User: What surface does this binder cover? The target is the N-terminal MTTase domain of MtaB, the threonylcarbamoyladenosine tRNA methylthiotransferase of Chlamydia pneumoniae.

Target: GTFKLVCLGCRVNQYEVQAYRDQLTILGYQEVLDSEIPADLCIINTCAVTASAESSGRHAVRQLCRQNPTAHIVVTGCLGESDKEFFASLDRQCTLVSNKEKSRLIEKIFSYDT

Starting minibinder, 72 residues: SNEYAREAERIFRRIIRLAKKPSKKNIKRMKKLIKKAEKLVKEEPMEESARRIHRLAIKRHKKILRRLEKAQ

Structure prediction before any mutation:
């Protein structure tokens, strides 16, 4: 399969995204770097420290949904915990992974694959 | 520490390359590499989070291998 990673916010979020990249790579997934080419899996790591960061996170999620119409969308970071109405408003079901569960995000996504 | 996790990662990358060009020879090589990775992940020191992900990778590559074997 193929994947995209979106990292919003601080340096800590970027270290976490690099770990996801490494893990997906050994699972046999290939990263898609061209934003116009759809992927099978999209993971966005958000920051919601400020209202501006929340707005940027919502915009990025909408853009991923538009550009990746059949992808499994996974949202982690602060946004998913703080904006349930936004996610309910999407035409897409997103998987929300809490900050508490971020360290095992990839395991959780693939625990049901056979 | 990280030495064995990096070695396992190198093995998985070889398995992935072989899976892109399946042949009886490459399938045999994939099988040997999966066994090597499985032994390394089971027996050598490794951070538990890395061990869990590598176990998942082994399961997935075993499934890919079975699918490729059936296609031969």

Expert: It covers a mostly helical patch where the target's nonpolar Ile26, Leu27, Ile106 and Phe110 are bordered by charged Asp22, Arg104, Glu107 and Asp113. The binder meets it with helices 1 and 3. All structures and binding outcomes here are computed predictions, not measurements.

User: Round 1 changes Ile53 to Tyr in binder helix 3. The isoleucine sits among target Gln23, Ile26, Ile106 and Glu107. Is the variant predicted to bind worse than the start?

Expert: Yes, far worse. No reliable binding arrangement emerges, probably because the ring is too bulky for that space. The start remains the working design, the one each round builds on and is compared with.

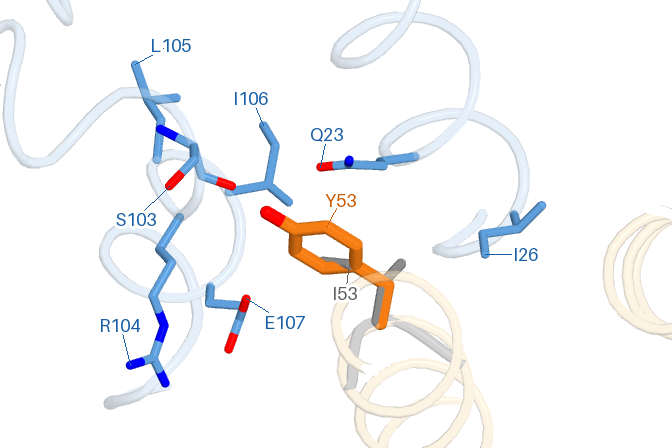
Ile53 to Tyr overlaid on the earlier pose, with the old side chain gray, the new one orange, and target residues including Gln23, Ile26, Ile106 and Glu107 blue. In every panel, a dashed line is a polar contact in that particular model; only those that persist from model to model count as bonds in the text.

User: Round 2 changes Glu9 to Ser in helix 1 and Ala57 to Pro in helix 3. Both original residues touch target Ile26, and Glu9 lies near target Asp22. Is the predicted effect enhancing, neutral or detrimental?

Expert: Strongly detrimental, with no dependable placement of the binder. Proline likely disrupts helix 3, though the pairing obscures each substitution's share.

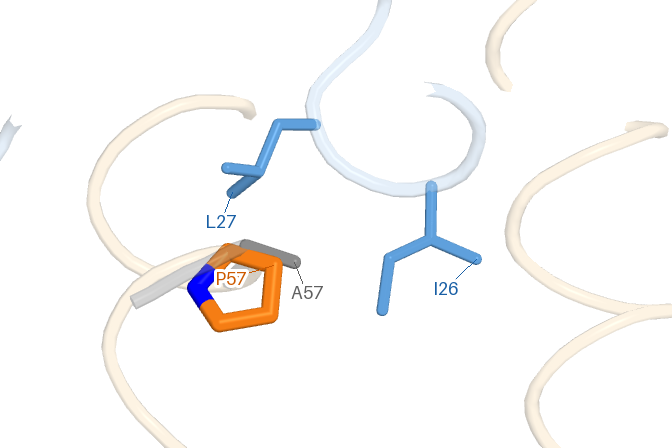
Ala57 to Pro overlaid on the earlier pose, beside target Ile26 and Leu27.

User: Round 3 changes only Ala57 to Ile, at that contact with target Ile26. What would you anticipate?

Expert: A large predicted decline, and no convincing complex. Alanine's small size probably lets the helix lie close to the target, where a branched side chain would crowd it.

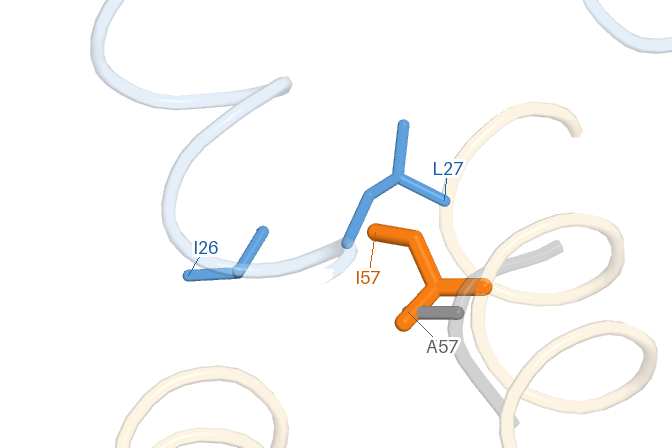
Ala57 to Ile, with target Ile26 and Leu27.

User: Round 4 combines Ile53 to Ser with His54 to Met. Both old helix 3 residues touch target Ile26, with Ile53 also reaching target Gln23, Ile106 and Glu107. Is predicted binding worse?

Expert: Yes, much worse, and the binder's position becomes uncertain. Small, polar serine plausibly leaves a nonpolar space unfilled, although methionine may contribute.

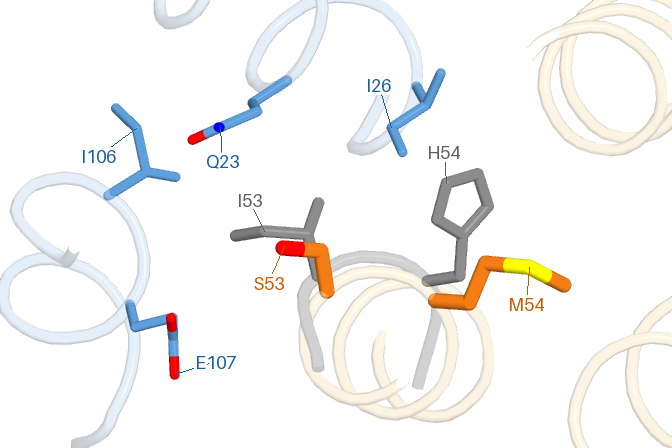
Ile53 to Ser and His54 to Met overlaid on the earlier pose, with target Gln23, Ile26, Ile106 and Glu107.

User: Round 5 changes Phe12 to Arg and Arg52 to Ile. Phe12, in helix 1, rests against target Ile26. Arg52, in helix 3, forms a salt bridge with target Glu107 beside the target's like-charged Arg104. How would you classify the effect?

Expert: Severely detrimental in the prediction, with no clear docking. Either putting charge against Ile26 or removing the salt bridge could be responsible.

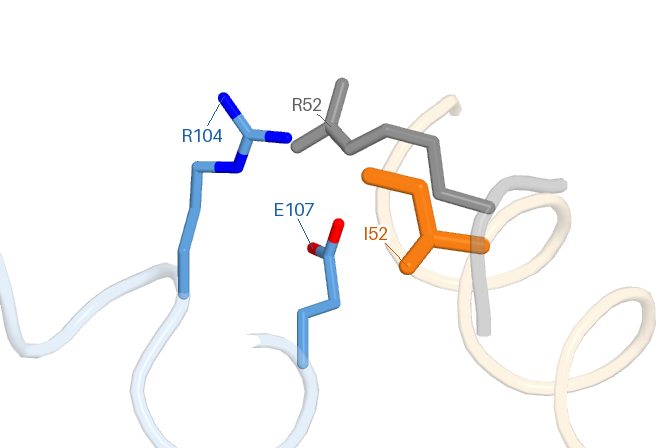
Arg52 to Ile overlaid on the earlier pose, with target Arg104 and Glu107.

User: Round 6 changes Ile53 to Lys, where isoleucine nestles between target Ile26 and Ile106. What do you expect?

Expert: A steep predicted decline, without a trustworthy complex. Burying a charge probably costs more than nearby target Glu107 could repay.

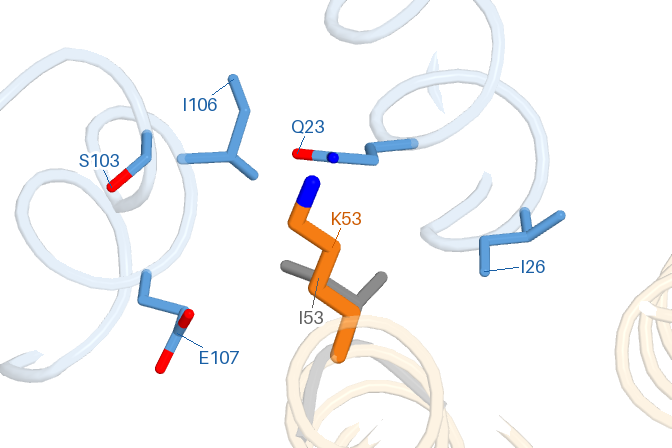
Ile53 to Lys overlaid on the earlier pose, with target Gln23, Ile26, Ile106 and Glu107.

User: Round 7 changes Arg52 to Glu and His54 to Leu. The arginine pairs with target Glu107, and the histidine touches target Ile26. Is this expected to bind worse?

Expert: Yes, far worse, with no settled binding mode. Glutamate may repel Glu107, though its effect cannot be separated from leucine's.

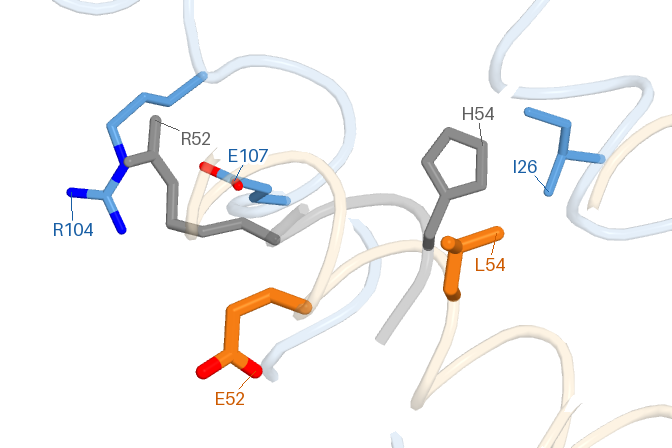
Arg52 to Glu and His54 to Leu, with target Ile26, Arg104 and Glu107.

User: Round 8 changes Leu56 to Lys in helix 3, where leucine lies against target Leu27 and Phe110. Enhancing, neutral or detrimental?

Expert: Highly detrimental to predicted affinity, and the binder cannot be placed reliably. Those greasy neighbours presumably suit a charged side chain poorly.

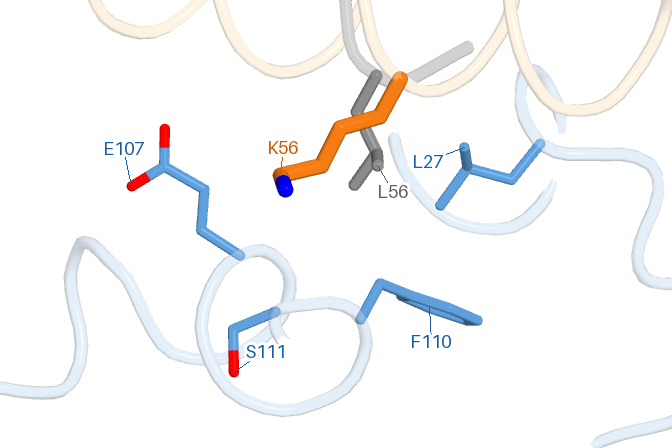
Leu56 to Lys, with target Leu27, Glu107, Phe110 and Ser111.

User: Round 9 changes Glu9 to Lys and Glu47 to Leu. Glu9 touches target Ile26 near Asp22, while Glu47, in a binder loop, has no lasting target contact. What would you anticipate?

Expert: A predicted improvement, and both substitutions enter the working design. Lys9 forms a salt bridge with Asp22 and still touches Ile26, although binder Ile16 loses its Ile26 contact. Leu47 finds no steady partner. Turning repulsion into attraction is the likeliest explanation, but neither substitution is tested alone.

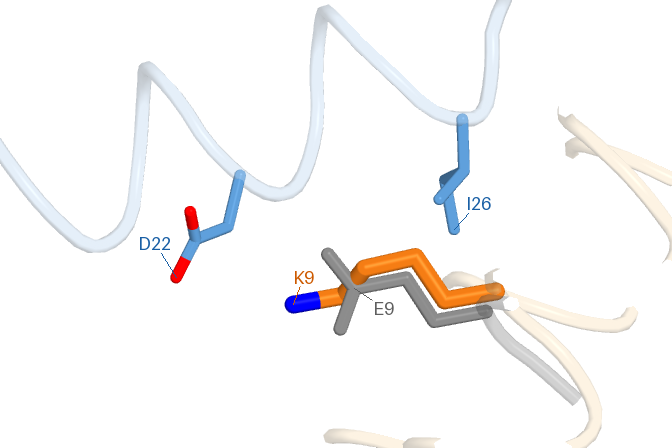
Glu9 to Lys, with target Asp22 and Ile26.

User: Round 10 changes Leu56 to Pro and Arg60 to Glu in helix 3. Leu56 touches target Leu27 and Phe110; Arg60 lies against Leu27 and hydrogen-bonds to its backbone. Is predicted binding worse than the working design's?

Expert: Yes, much worse, with no credible arrangement. Proline may distort the helix, and the shorter, acidic glutamate is unlikely to replace arginine's interactions.

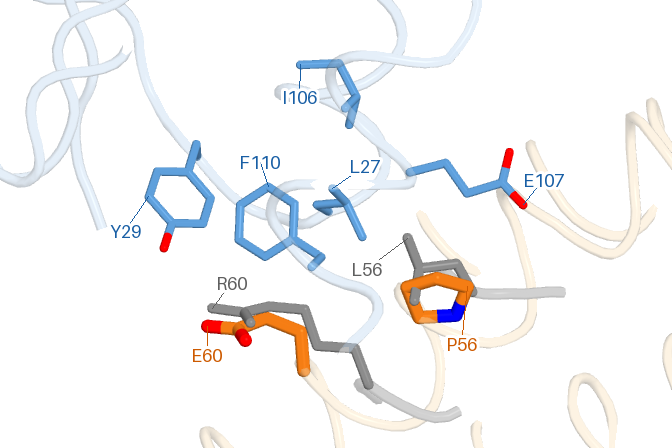
Leu56 to Pro and Arg60 to Glu, with target residues including Leu27, Tyr29 and Phe110.

User: Round 11 applies Ala57 to Ile to the current working design, whose alanine touches target Ile26. How would you classify it?

Expert: Strongly detrimental again, with no reliable complex predicted. The updated design apparently does nothing to relieve the crowding.

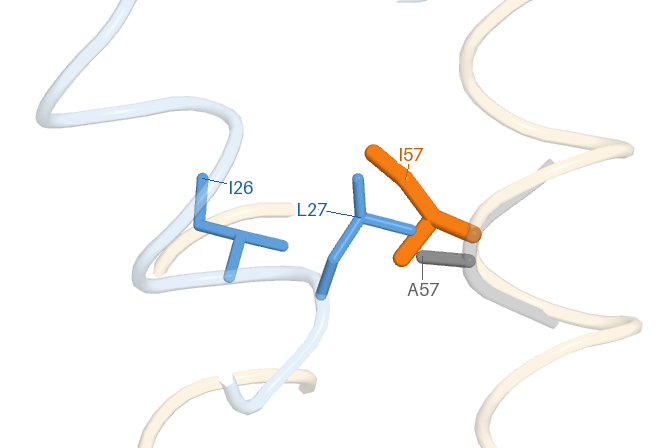
Ala57 to Ile, beside target Ile26 and Leu27.

User: Round 12 changes Glu3 to Pro, early in helix 1, where there is no steady target contact. What do you expect?

Expert: Essentially no predicted change, so it is not kept. Pro3 also stays off the target, while binder Arg60 gains a salt bridge with target Asp113. Proline is often tolerated in a helix's first turn, which may apply here.

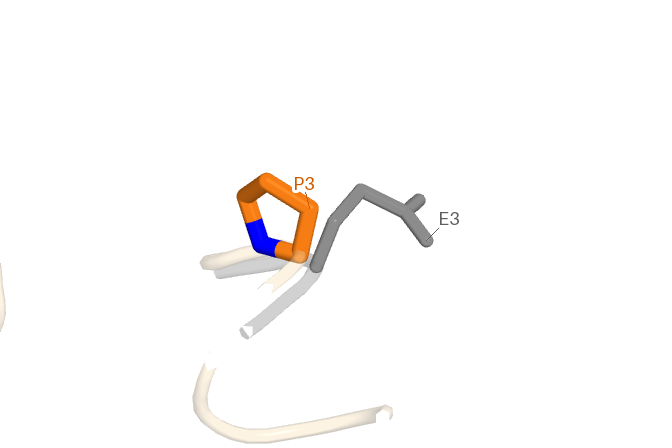
Glu3 to Pro, with no target residue close enough to draw.

User: Round 13 changes Ile58 to Val, at a helix 3 position without a regular target partner. Is it predicted to bind worse?

Expert: No, they're comparable, and the working design stands. Val58 likewise has no partner, probably explaining the tolerance. Elsewhere, binder Ile16 touches target Ile26, binder Arg60 touches target Tyr29, and binder Lys63 hydrogen-bonds to target Thr114's backbone, without evident benefit.

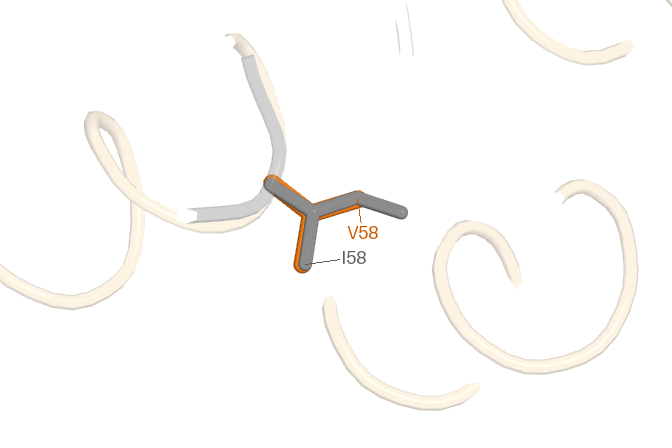
Ile58 to Val, with no target residue near enough to show.

User: Round 14 changes His54 to Trp and Lys59 to Tyr in helix 3. His54 touches target Ile26, and Lys59 only grazes target Thr114. Enhancing, neutral or detrimental?

Expert: Neutral in the prediction, so neither is kept. Trp54 loses the Ile26 contact. Tyr59 lies against target Tyr112 and hydrogen-bonds to its backbone, and binder Leu56 also reaches Tyr112. Gains and losses may cancel.

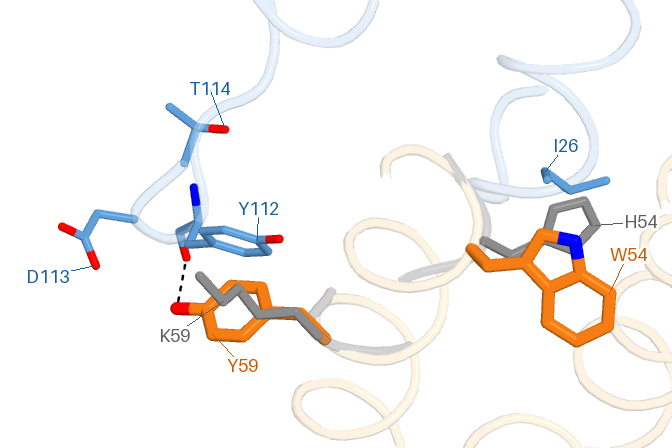
His54 to Trp and Lys59 to Tyr, with target Ile26, Tyr112, Asp113 and Thr114.

User: Round 15 changes Arg13 to His and Ile16 to Thr in helix 1. Arg13 has no persistent target contact, and Ile16 touches target Gly28. What would you anticipate?

Expert: An improvement in predicted binding, and both carry forward. His13 meets target Thr25, while Thr16 retains Gly28. Binder Ala57 now touches target Leu27, and binder Arg60 hydrogen-bonds to target Tyr29. The smaller side chains may let the helices seat better, though credit cannot be divided between them.

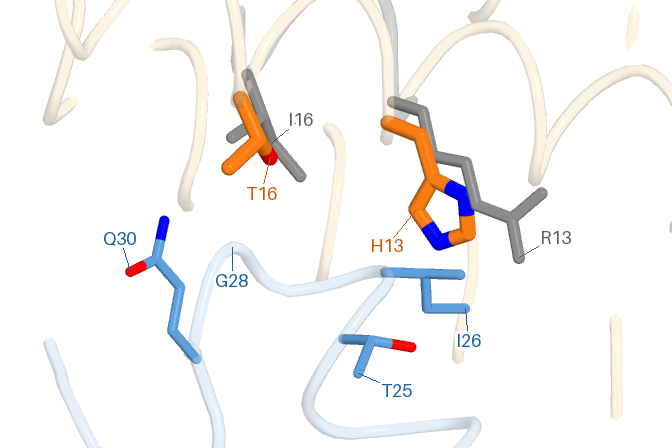
Arg13 to His and Ile16 to Thr, with target Thr25, Ile26, Gly28 and Gln30.

User: Round 16 changes Phe12 to Arg and His61 to Phe. Phe12 rests on target Ile26, and His61, in helix 3, hydrogen-bonds to that residue's backbone. Is predicted binding worse?

Expert: Yes, far worse. Arg12 touches Ile26 and bonds to its backbone, but Phe61 makes no steady contact. Binder Lys9 loses target Asp22 and Ile26, and binder Thr16 loses target Gly28, while binder Ile53 gains target Leu27. Helix 1 may shift unfavorably, and phenylalanine cannot supply histidine's hydrogen bond.

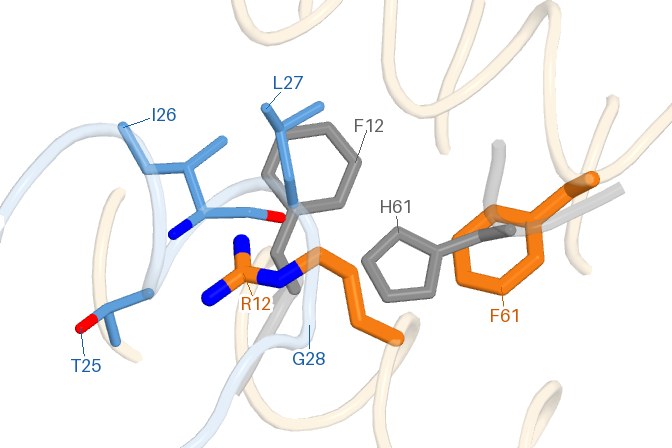
Phe12 to Arg and His61 to Phe, with target Thr25, Ile26, Leu27 and Gly28.

User: Round 17 changes Phe12 to Lys and Ala57 to Leu. Both old residues touch target Ile26, and Ala57 also meets target Leu27. How would you classify the effect?

Expert: Strongly detrimental to computed binding, leaving the placement unresolved. Leucine probably crowds the alanine site, and charge beside Ile26 may add to the cost.

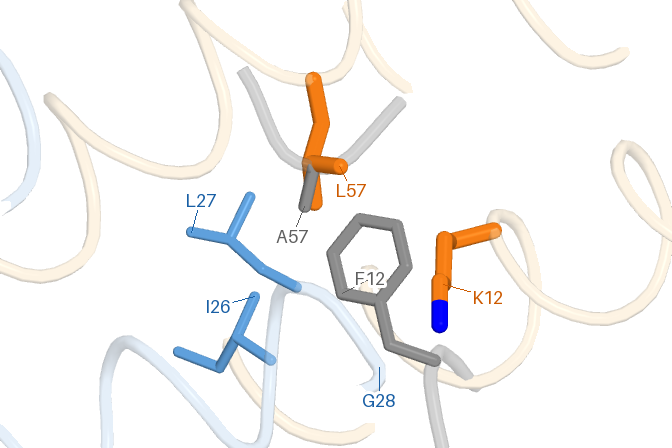
Phe12 to Lys and Ala57 to Leu, with target Ile26, Leu27 and Gly28.

User: Round 18 changes Phe12 to Met, where the ring contacts target Ile26. What do you expect?

Expert: A predicted improvement, and it joins the working design. Met12 keeps the Ile26 contact, while binder Arg60 loses its hydrogen bond to target Tyr29. The contacts don't explain the gain, though a flexible nonpolar chain may fit more comfortably than a ring.

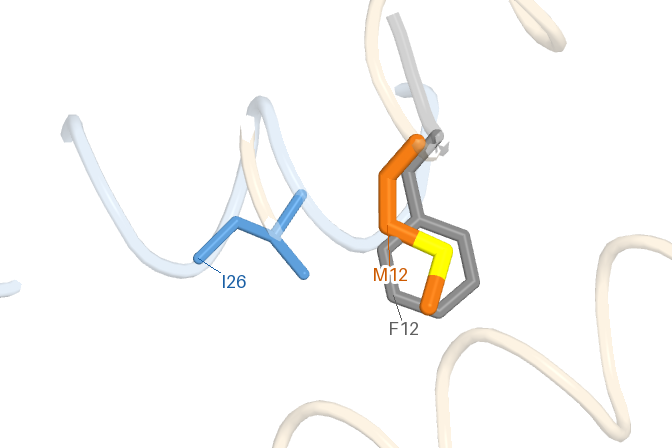
Phe12 to Met, with target Ile26.

User: Which design is best overall?

Expert: The one carrying Glu9 to Lys, Phe12 to Met, Arg13 to His, Ile16 to Thr and Glu47 to Leu. It is predicted to bind far better than the start, with a confidently modelled interface.

Final design: SNEYAREAKRIMHRITRLAKKPSKKNIKRMKKLIKKAEKLVKEEPMLESARRIHRLAIKRHKKILRRLEKAQ

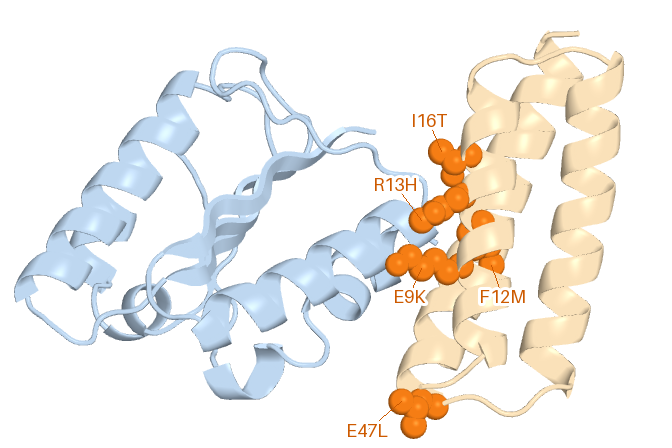
The whole final complex, with the target pale blue, the binder pale orange, and side chains that differ from the start as orange spheres.

User: What does this target want from a binder?

Expert: The predictions favor a snug nonpolar core on helix 3: Ile53 between target Ile26 and Ile106, Leu56 against target Leu27 and Phe110, and a small Ala57. On helix 1, they prefer methionine to phenylalanine at position 12, beside target Ile26.

Around that core, the favored design pairs binder Lys9, Arg52 and Arg60 with target Asp22, Glu107 and Asp113, respectively. Binder His13, Lys20 and His61 hydrogen-bond to target Thr25, Gln30 and the Ile26 backbone, and binder Thr16 covers target Gly28. No round isolates these polar residues' individual contributions.

The predictions disfavor lysine at binder positions 53 and 56, tyrosine at 53, and extra bulk at 57. Less certainly, because the evidence comes from paired substitutions, they also argue against positive charge at 12, losing arginine at 52 or 60, and proline within helix 3.